# Reading an antibody interface on an Enterococcus glycosyltransferase

The target is a glycosyltransferase from Enterococcus, and the sequence used here may be just one domain of it. The binding site spans two helices, which mix hydrophobic and charged side chains, along with neighboring strands and loops.

Target sequence: MNILKSNTVTILLSTYNGEKYLVEQIESLIAQKDVEVNILVRDDGSTDATKKILSKYEKFGLIKWYTGKKLGPA

The binder is an antibody Fv, made of a heavy variable domain (VH) and a light one (VL).

Starting design: VH: DVQLVESGGGLVQPGGSRKLSCSASGFDDNYDRMHWVRQAPEKGLEWVAYIAMFGALTYYADTVKGRFTISRDDPKNTLFLQMTSLRSEDTAMYYCVRIDTSDNSGEYYFWGQGTTLTVSS VL: DIVMTQATSSVPVTPGESVSISCRSSKSLRKNFGNTWLYWFLQRPGQSPQLLIYRASNRASGVPDRFSGSGSGTAFTLTISRLEAEDVGVYYCMQSVEFPYTFGAGTKLELK

A model of the two together, with the target as the first chain:
Amino acid sequence: MNILKSNTVTILLSTYNGEKYLVEQIESLIAQKDVEVNILVRDDGSTDATKKILSKYEKFGLIKWYTGKKLGPA
Amino acid sequence: DVQLVESGGGLVQPGGSRKLSCSASGFDDNYDRMHWVRQAPEKGLEWVAYIAMFGALTYYADTVKGRFTISRDDPKNTLFLQMTSLRSEDTAMYYCVRIDTSDNSGEYYFWGQGTTLTVSS
Amino acid sequence: DIVMTQATSSVPVTPGESVSISCRSSKSLRKNFGNTWLYWFLQRPGQSPQLLIYRASNRASGVPDRFSGSGSGTAFTLTISRLEAEDVGVYYCMQSVEFPYTFGAGTKLELK
Repeated sequence: MNILKSNTVTILLSTYNGEKYLVEQIESLIAQKDVEVNILVRDDGSTDATKKILSKYEKFGLIKWYTGKKLGPA
Repeated sequence: DVQLVESGGGLVQPGGSRKLSCSASGFDDNYDRMHWVRQAPEKGLEWVAYIAMFGALTYYADTVKGRFTISRDDPKNTLFLQMTSLRSEDTAMYYCVRIDTSDNSGEYYFWGQGTTLTVSS
Repeated sequence: DIVMTQATSSVPVTPGESVSISCRSSKSLRKNFGNTWLYWFLQRPGQSPQLLIYRASNRASGVPDRFSGSGSGTAFTLTISRLEAEDVGVYYCMQSVEFPYTFGAGTKLELK
């Protein structure tokens, strides 16, 4: 199978308690023209609505996400 | 069981203003992504505006940018379209469209019944 | 803007037959992990549009299995097997891969 891959970008995000800003961030990334945007999000143990928001975007088929370790500031 | 009801249409003079409303009921949450789509008499469908969850972002068709404002009141489960500087080419049936994935039934685009705006002298 | 083309504007039909409706896009509709952002709506006379097919090939809830969607990239087909009289109306394809969202001009199915 020959697949011509052009203008594809994979974006890796980390998020922690991001309920206030996550939707705007995701929406601005998926709205980019002339590029196939693949968004993979690692949630670092959020306790707010972040995981609910991520689950909804995953059900739309717009992102993929998983839970990772909680990583505090260095 | 779900319902979308548009209102606020009617006859308006060119240059006038009008605010359309869309009330939603029966949905699992009140913050889904929503659109306005219009259909001129005996014509096809034209996308007008988009509002993201929680009102985080909005986008507009070029034909309405700067004249129309989409907004939402999530506690009241209501979508709005504020229209100004109306033109005869804005005459159409206006549909509220809600995008839902709240169960195992996959993606849904629910349409209201529409409200008619007529822009005429 | 992505142009959506439905080359056939009207198709006379008879209940029981199989019918296919074509839609082409000016750009690939593939985005976000290989999903294809092509939608089919039916607008029956005097009614609002209703969703039939989402993301090219998935039937919306409550849509009979005589409706199927296929295609990828820039060429798409909606197929109705064993057409029923209630299937008459205007069929629109739509893309949601980028703003502005755009529709085809529609293909009307009408009884002979």

All structures and outcomes here are computed predictions, untested by experiment. Each mutant is made from the working design, the best one so far, and compared with it. Binder residues carry a VH or VL label, and unlabelled residues belong to the target. Numbering runs sequentially along each chain and follows no antibody scheme.

## The helical face and the strand edge

Q: If VH Y31D goes into the binder, is the complex predicted to be more or less stable?

A: About equally stable. In CDR-H1, VH Y31 hydrogen-bonds to target K52 and lies against K56. Aspartate forms salt bridges with both lysines instead. Charge pairing seems to repay the lost packing and no more, so the starting design remains the working design.

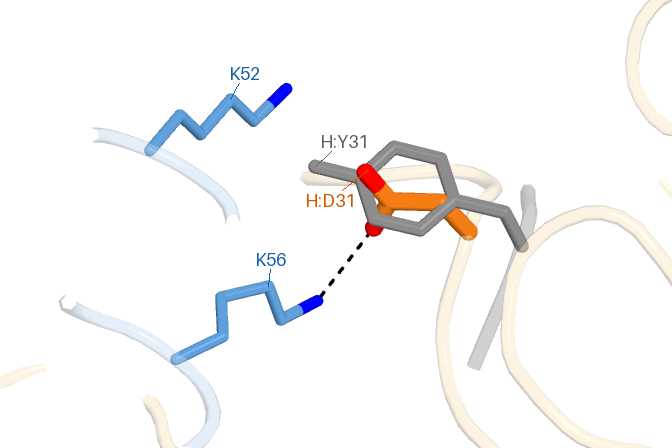
VH Y31D beside target K52 and K56, with the old side chain in gray, the new one in orange and the target residues in blue. Each close-up shows one of several predicted models, with close polar atoms joined by dashes; a bond that most other predictions lack is treated as absent in the text.

Q: True or false: with VH M53D/VL F33N, the binder is no longer predicted to bind as well as the working design.

A: True, it is predicted to bind far less well. VH M53 in CDR-H2 nestles against target V23, K56 and Y57. VL F33 in CDR-L1 covers N38, I39, I63 and K64, and its backbone hydrogen-bonds to N38. The mutant cannot be placed reliably on the target and is dropped. Polar groups probably suit these greasy patches poorly, but neither change can be blamed alone.

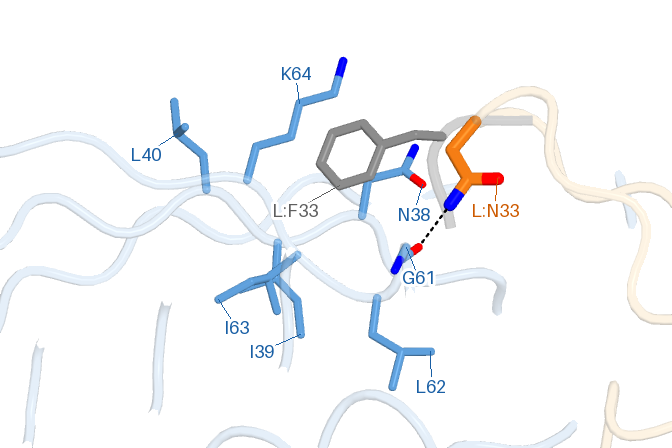
VL F33N with the target segments N38 to L40 and G61 to K64.

Q: Does the VH M53W/VL F33Y mutant outperform the working design in predicted binding?

A: No, they perform alike. VH W53 keeps methionine's partners and also reaches target I53 and F60. VL Y33 keeps phenylalanine's contacts and adds a hydrogen bond to the I39 backbone. Both positions appear to accept aromatic rings, but the extra contacts bring no clear gain, and neither change is kept.

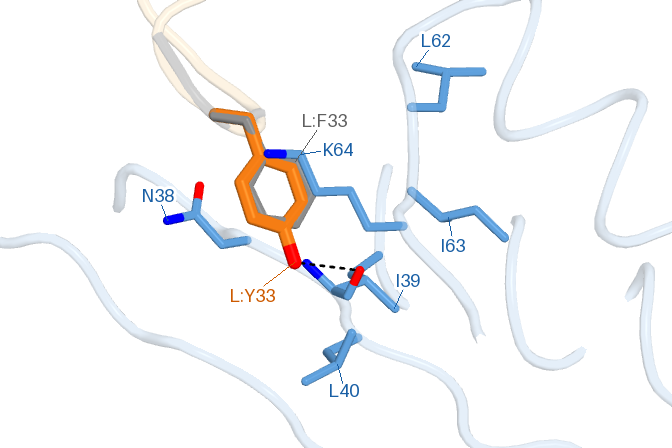
VL F33Y among target N38, I39, L40, L62, I63 and K64.

Q: If VH A52F/L57Y goes in, is the modelled complex more or less stable?

A: Less stable. Both positions lie in CDR-H2, against the first helix of the site. VH F52 still touches target E27, while VH Y57 keeps E24 and E27 but loses S28. Nearby, VH Y50 loses its hydrogen bond and packing with E27. The added bulk may disturb how the loop sits, and the pair is rejected.

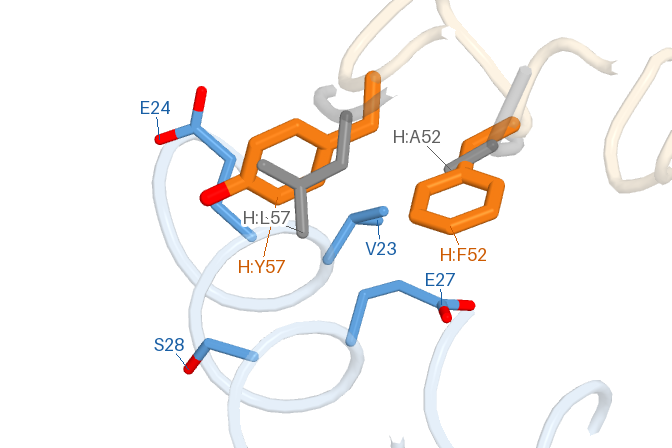
VH A52F/L57Y facing target V23, E24, E27 and S28.

## Polar contacts around the site

Q: True or false: with VH Y31K/VL N35A, predicted binding falls below that of the working design.

A: False; it is predicted to bind just as well. VH K31 gives up tyrosine's hydrogen bond to target K52 and only grazes K56 and F60. VL A35 loses asparagine's hydrogen bond to the G61 backbone. Neither bond looks essential, and the working design stays as it is.

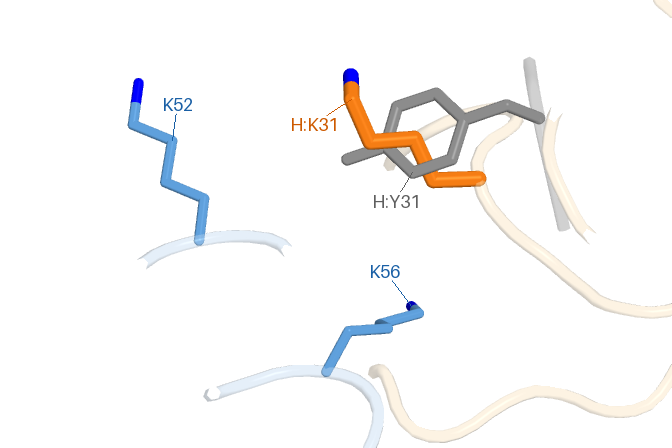
VH Y31K near target K52 and K56.

Q: Is the VL R30K mutant expected to outperform the working design at binding?

A: No, they perform alike. VL R30 in CDR-L1 forms a salt bridge with target E36, which the shorter lysine hardly reaches. The bridge may be worth little because water competes for both charges. Arginine stays.

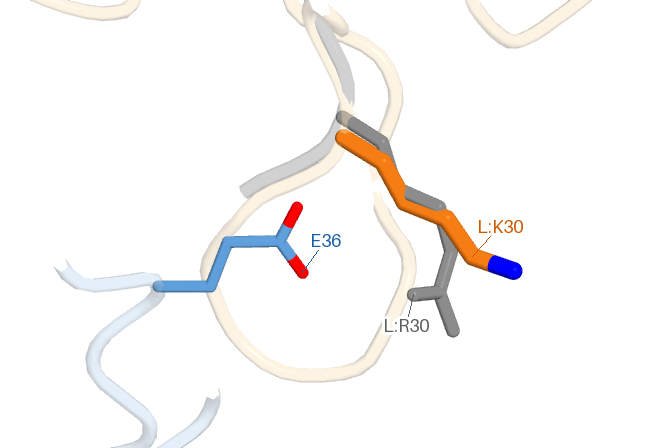
VL R30K next to target E36.

Q: Does VH Y50I/VL K27R make the predicted complex more or less stable?

A: About equally stable. Isoleucine loses the hydrogen bond and packing that VH Y50 offers target E27, but VH R33 leaves F60 and pairs with E27, perhaps compensating. In CDR-L1, VL R27 preserves lysine's salt bridge with D34. Neither change is carried forward.

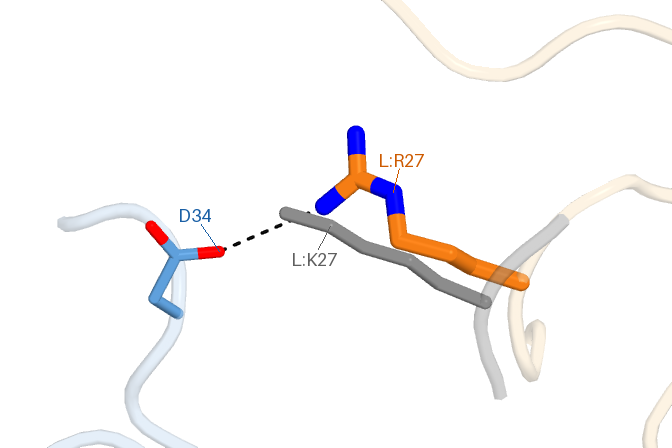
VL K27R next to target D34.

Q: True or false: with VH D100E, the binder is expected to bind less well than the working design.

A: False; predicted binding is about the same. This CDR-H3 aspartate only brushes target K56 and F60, and glutamate only brushes F60. A salt bridge appears between VH D103 and K59 without evident benefit. Keeping the charge at a marginal contact seems to matter little, and aspartate stays.

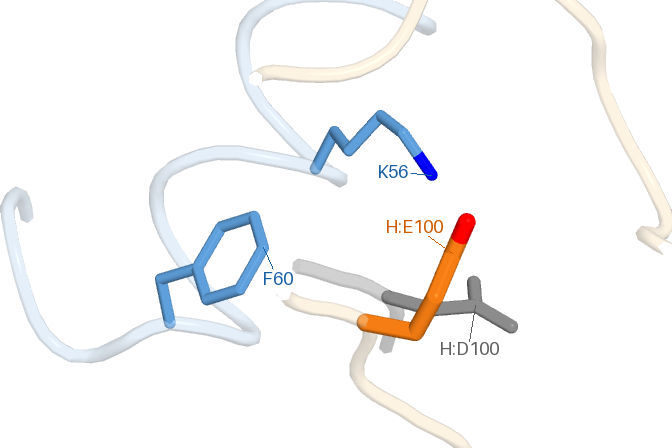
VH D100E near target K56 and F60.

## The VL loops and the target backbone

Q: Does VL N35E/P100Q outperform the working design in computed binding?

A: No, the two are comparable. VL E35 loses the hydrogen bond to the backbone of target G61, and VL Q100 in CDR-L3 loses proline's faint touch on K33. Neither new side chain finds a lasting partner, which again suggests that the G61 bond is dispensable. The pair is set aside.

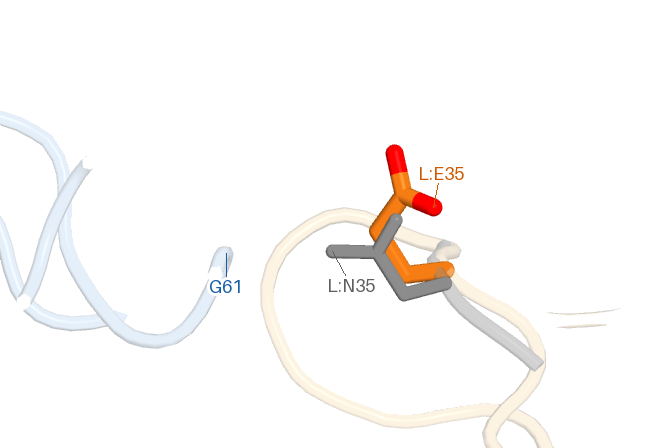
VL N35E near target G61.

Q: If VL N32H/N35F goes into the binder, is the complex predicted to be more or less stable?

A: More stable. VL H32 keeps asparagine's hydrogen bond to the target V37 backbone and its contact with L62, and adds packing against I30. VL F35 trades the G61 hydrogen bond for a ring resting on that glycine, whose lack of a side chain leaves the backbone accessible. Between them, VL F33 now reaches L62.

A closer fit along CDR-L1 is the likely reason, although the credit cannot be split between the changes. This mutant becomes the working design.

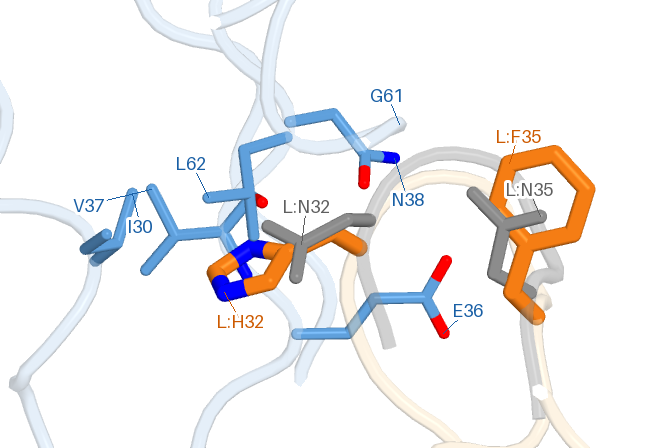
VL N32H/N35F with target I30, E36, V37, N38, G61 and L62.

## Close quarters at the helices and the strand

Q: True or false: with VH M53I, the binder is no longer predicted to bind as well as the working design.

A: False; it is now predicted to bind better. Isoleucine keeps methionine's contacts with target V23 and Y57 but lets go of K56. CDR-H1 adjusts too: VH D29 settles against K52, and VH Y31 gains packing with target I53 and a backbone hydrogen bond to K56, while VH D32 loses its salt bridge to K56.

A compact, less flexible hydrophobic side chain may fit between the helices more neatly than methionine or tryptophan. VH M53I joins the working design.

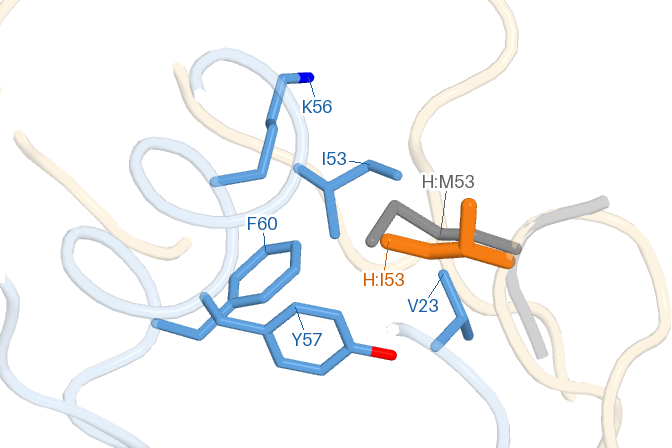
VH M53I among target V23, I53, K56, Y57 and F60.

Q: Does the VL G34L mutant outperform the working design in predicted binding?

A: No, it underperforms. The backbone of VL G34 hydrogen-bonds to target E36, whereas leucine makes only glancing contact there. The VL R30 salt bridge with E36 and the VL F33 contact with L62 also disappear. Since VL R30K gives up that bridge harmlessly, the likelier cause is a disturbed CDR-L1 shape, which may need glycine's backbone freedom. Glycine stays.

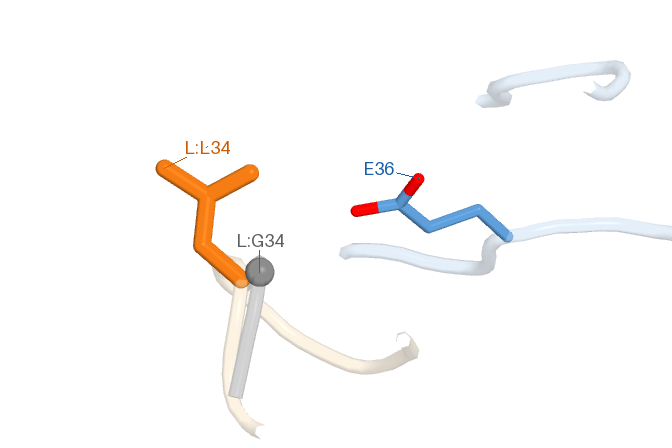
VL G34L beside target E36.

Q: If VH A52L goes in, is the modelled complex more or less stable?

A: Far less stable. Leucine keeps alanine's contact with target E27 and adds V23, but its neighbors pay: VH Y50 stops packing against E27, and VH F54 against V23. Together with the earlier mutant containing VH A52F, this suggests a space suited to a small side chain. Alanine stays.

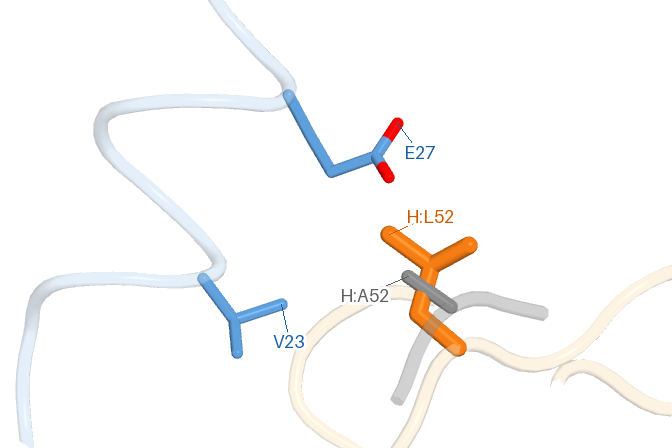
VH A52L facing target V23 and E27.

Q: True or false: with VH R33F, predicted binding falls short of the working design's.

A: True, it is predicted to bind less well. In CDR-H1, VH R33 leans on target F60. Phenylalanine touches both F60 and Y57, while VH L57 loses S28. The contacts do not readily explain the decline, though arginine's positive charge near E27 may be useful. The change is rejected.

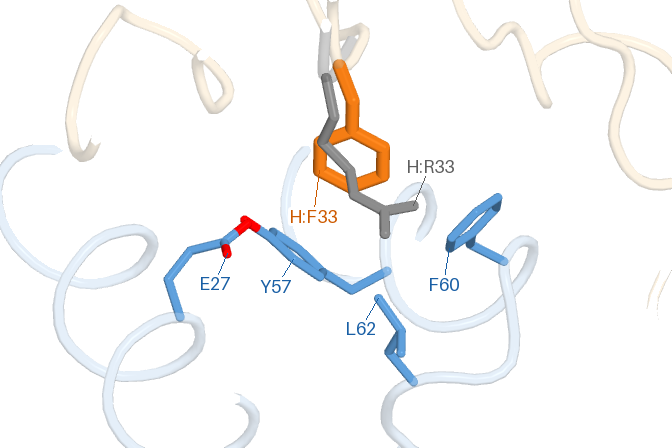
VH R33F with target E27, Y57, F60 and L62.

## The end of the first helix and the loop beyond it

Q: Is VL K31R/E98Q expected to outperform the working design at binding?

A: No, they perform alike. VL K31 hydrogen-bonds to the backbone of target I30 and Q32, and arginine exchanges these bonds for a salt bridge with D34. In CDR-L3, VL Q98 still touches K33 and replaces glutamate's like-charge encounter with D34 by a hydrogen bond to its backbone. However, VL F99 loses its backbone bond to K33, and VL H32 loses L62. Gains and losses seem to cancel, so the working design is unchanged.

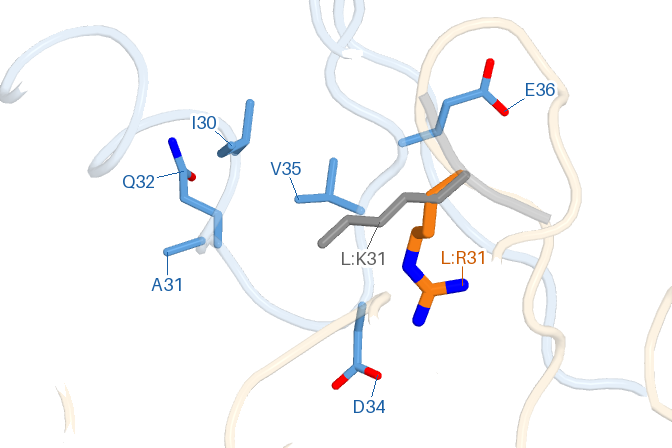
VL K31R beside target I30, A31, Q32, D34, V35 and E36.

Q: Does VH Y59I make the predicted complex more or less stable?

A: Less stable. VH Y59 in CDR-H2 only skims target E27 and A31, and isoleucine makes no persistent contact. Yet VH L57 loses E24 and S28, and VH Y31 loses its backbone bond to K56. New polar contacts, from VH R33 to E27 and VH T101 to K56, apparently fail to compensate. Tyrosine may brace its loop, and it stays.

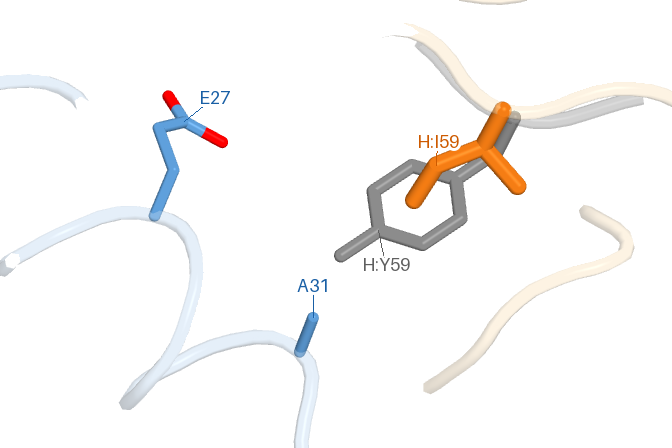
VH Y59I near target E27 and A31.

## The whole interface

The best design overall carries VH M53I and VL N32H/N35F, and it is predicted to bind far better than the starting design.

Final design: VH: DVQLVESGGGLVQPGGSRKLSCSASGFDDNYDRMHWVRQAPEKGLEWVAYIAIFGALTYYADTVKGRFTISRDDPKNTLFLQMTSLRSEDTAMYYCVRIDTSDNSGEYYFWGQGTTLTVSS VL: DIVMTQATSSVPVTPGESVSISCRSSKSLRKHFGFTWLYWFLQRPGQSPQLLIYRASNRASGVPDRFSGSGSGTAFTLTISRLEAEDVGVYYCMQSVEFPYTFGAGTKLELK

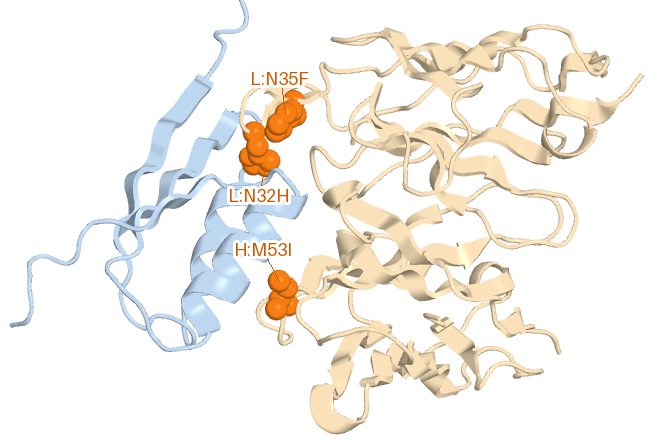
The final complex, with the target in pale blue, the binder in pale orange and the side chains that differ from the start as orange spheres.

On the helices, the predictions favor hydrophobic side chains of well-matched size. VH I53 meets target V23 and Y57, VH F54 meets target V23 and I53, and VH L57 lies along E24, E27 and S28. Around them, the preferred residues are a small VH A52, an aromatic VH Y59 and a charged VH R33, which joins VH I99 and VH T101 against F60.

Along the strand and loops, the predictions favor a CDR-L1 that combines ring packing with backbone hydrogen bonds. VL H32, VL F33, VL F35 and VL W37 cover the surface around target I30, V37 to I39 and G61 to K64, with glycine kept at VL 34.

Several polar contacts, including those of VH 31 and VL 30, can be exchanged with little predicted effect, and added salt bridges are no reliable route to improvement. The predictions argue against making VH 53 and VL 33 polar together, adding bulk at VH 52 or VL 34, and making the VH R33F or VH Y59I changes. They favor side chains that fit their own patch while leaving their neighbors' packing intact.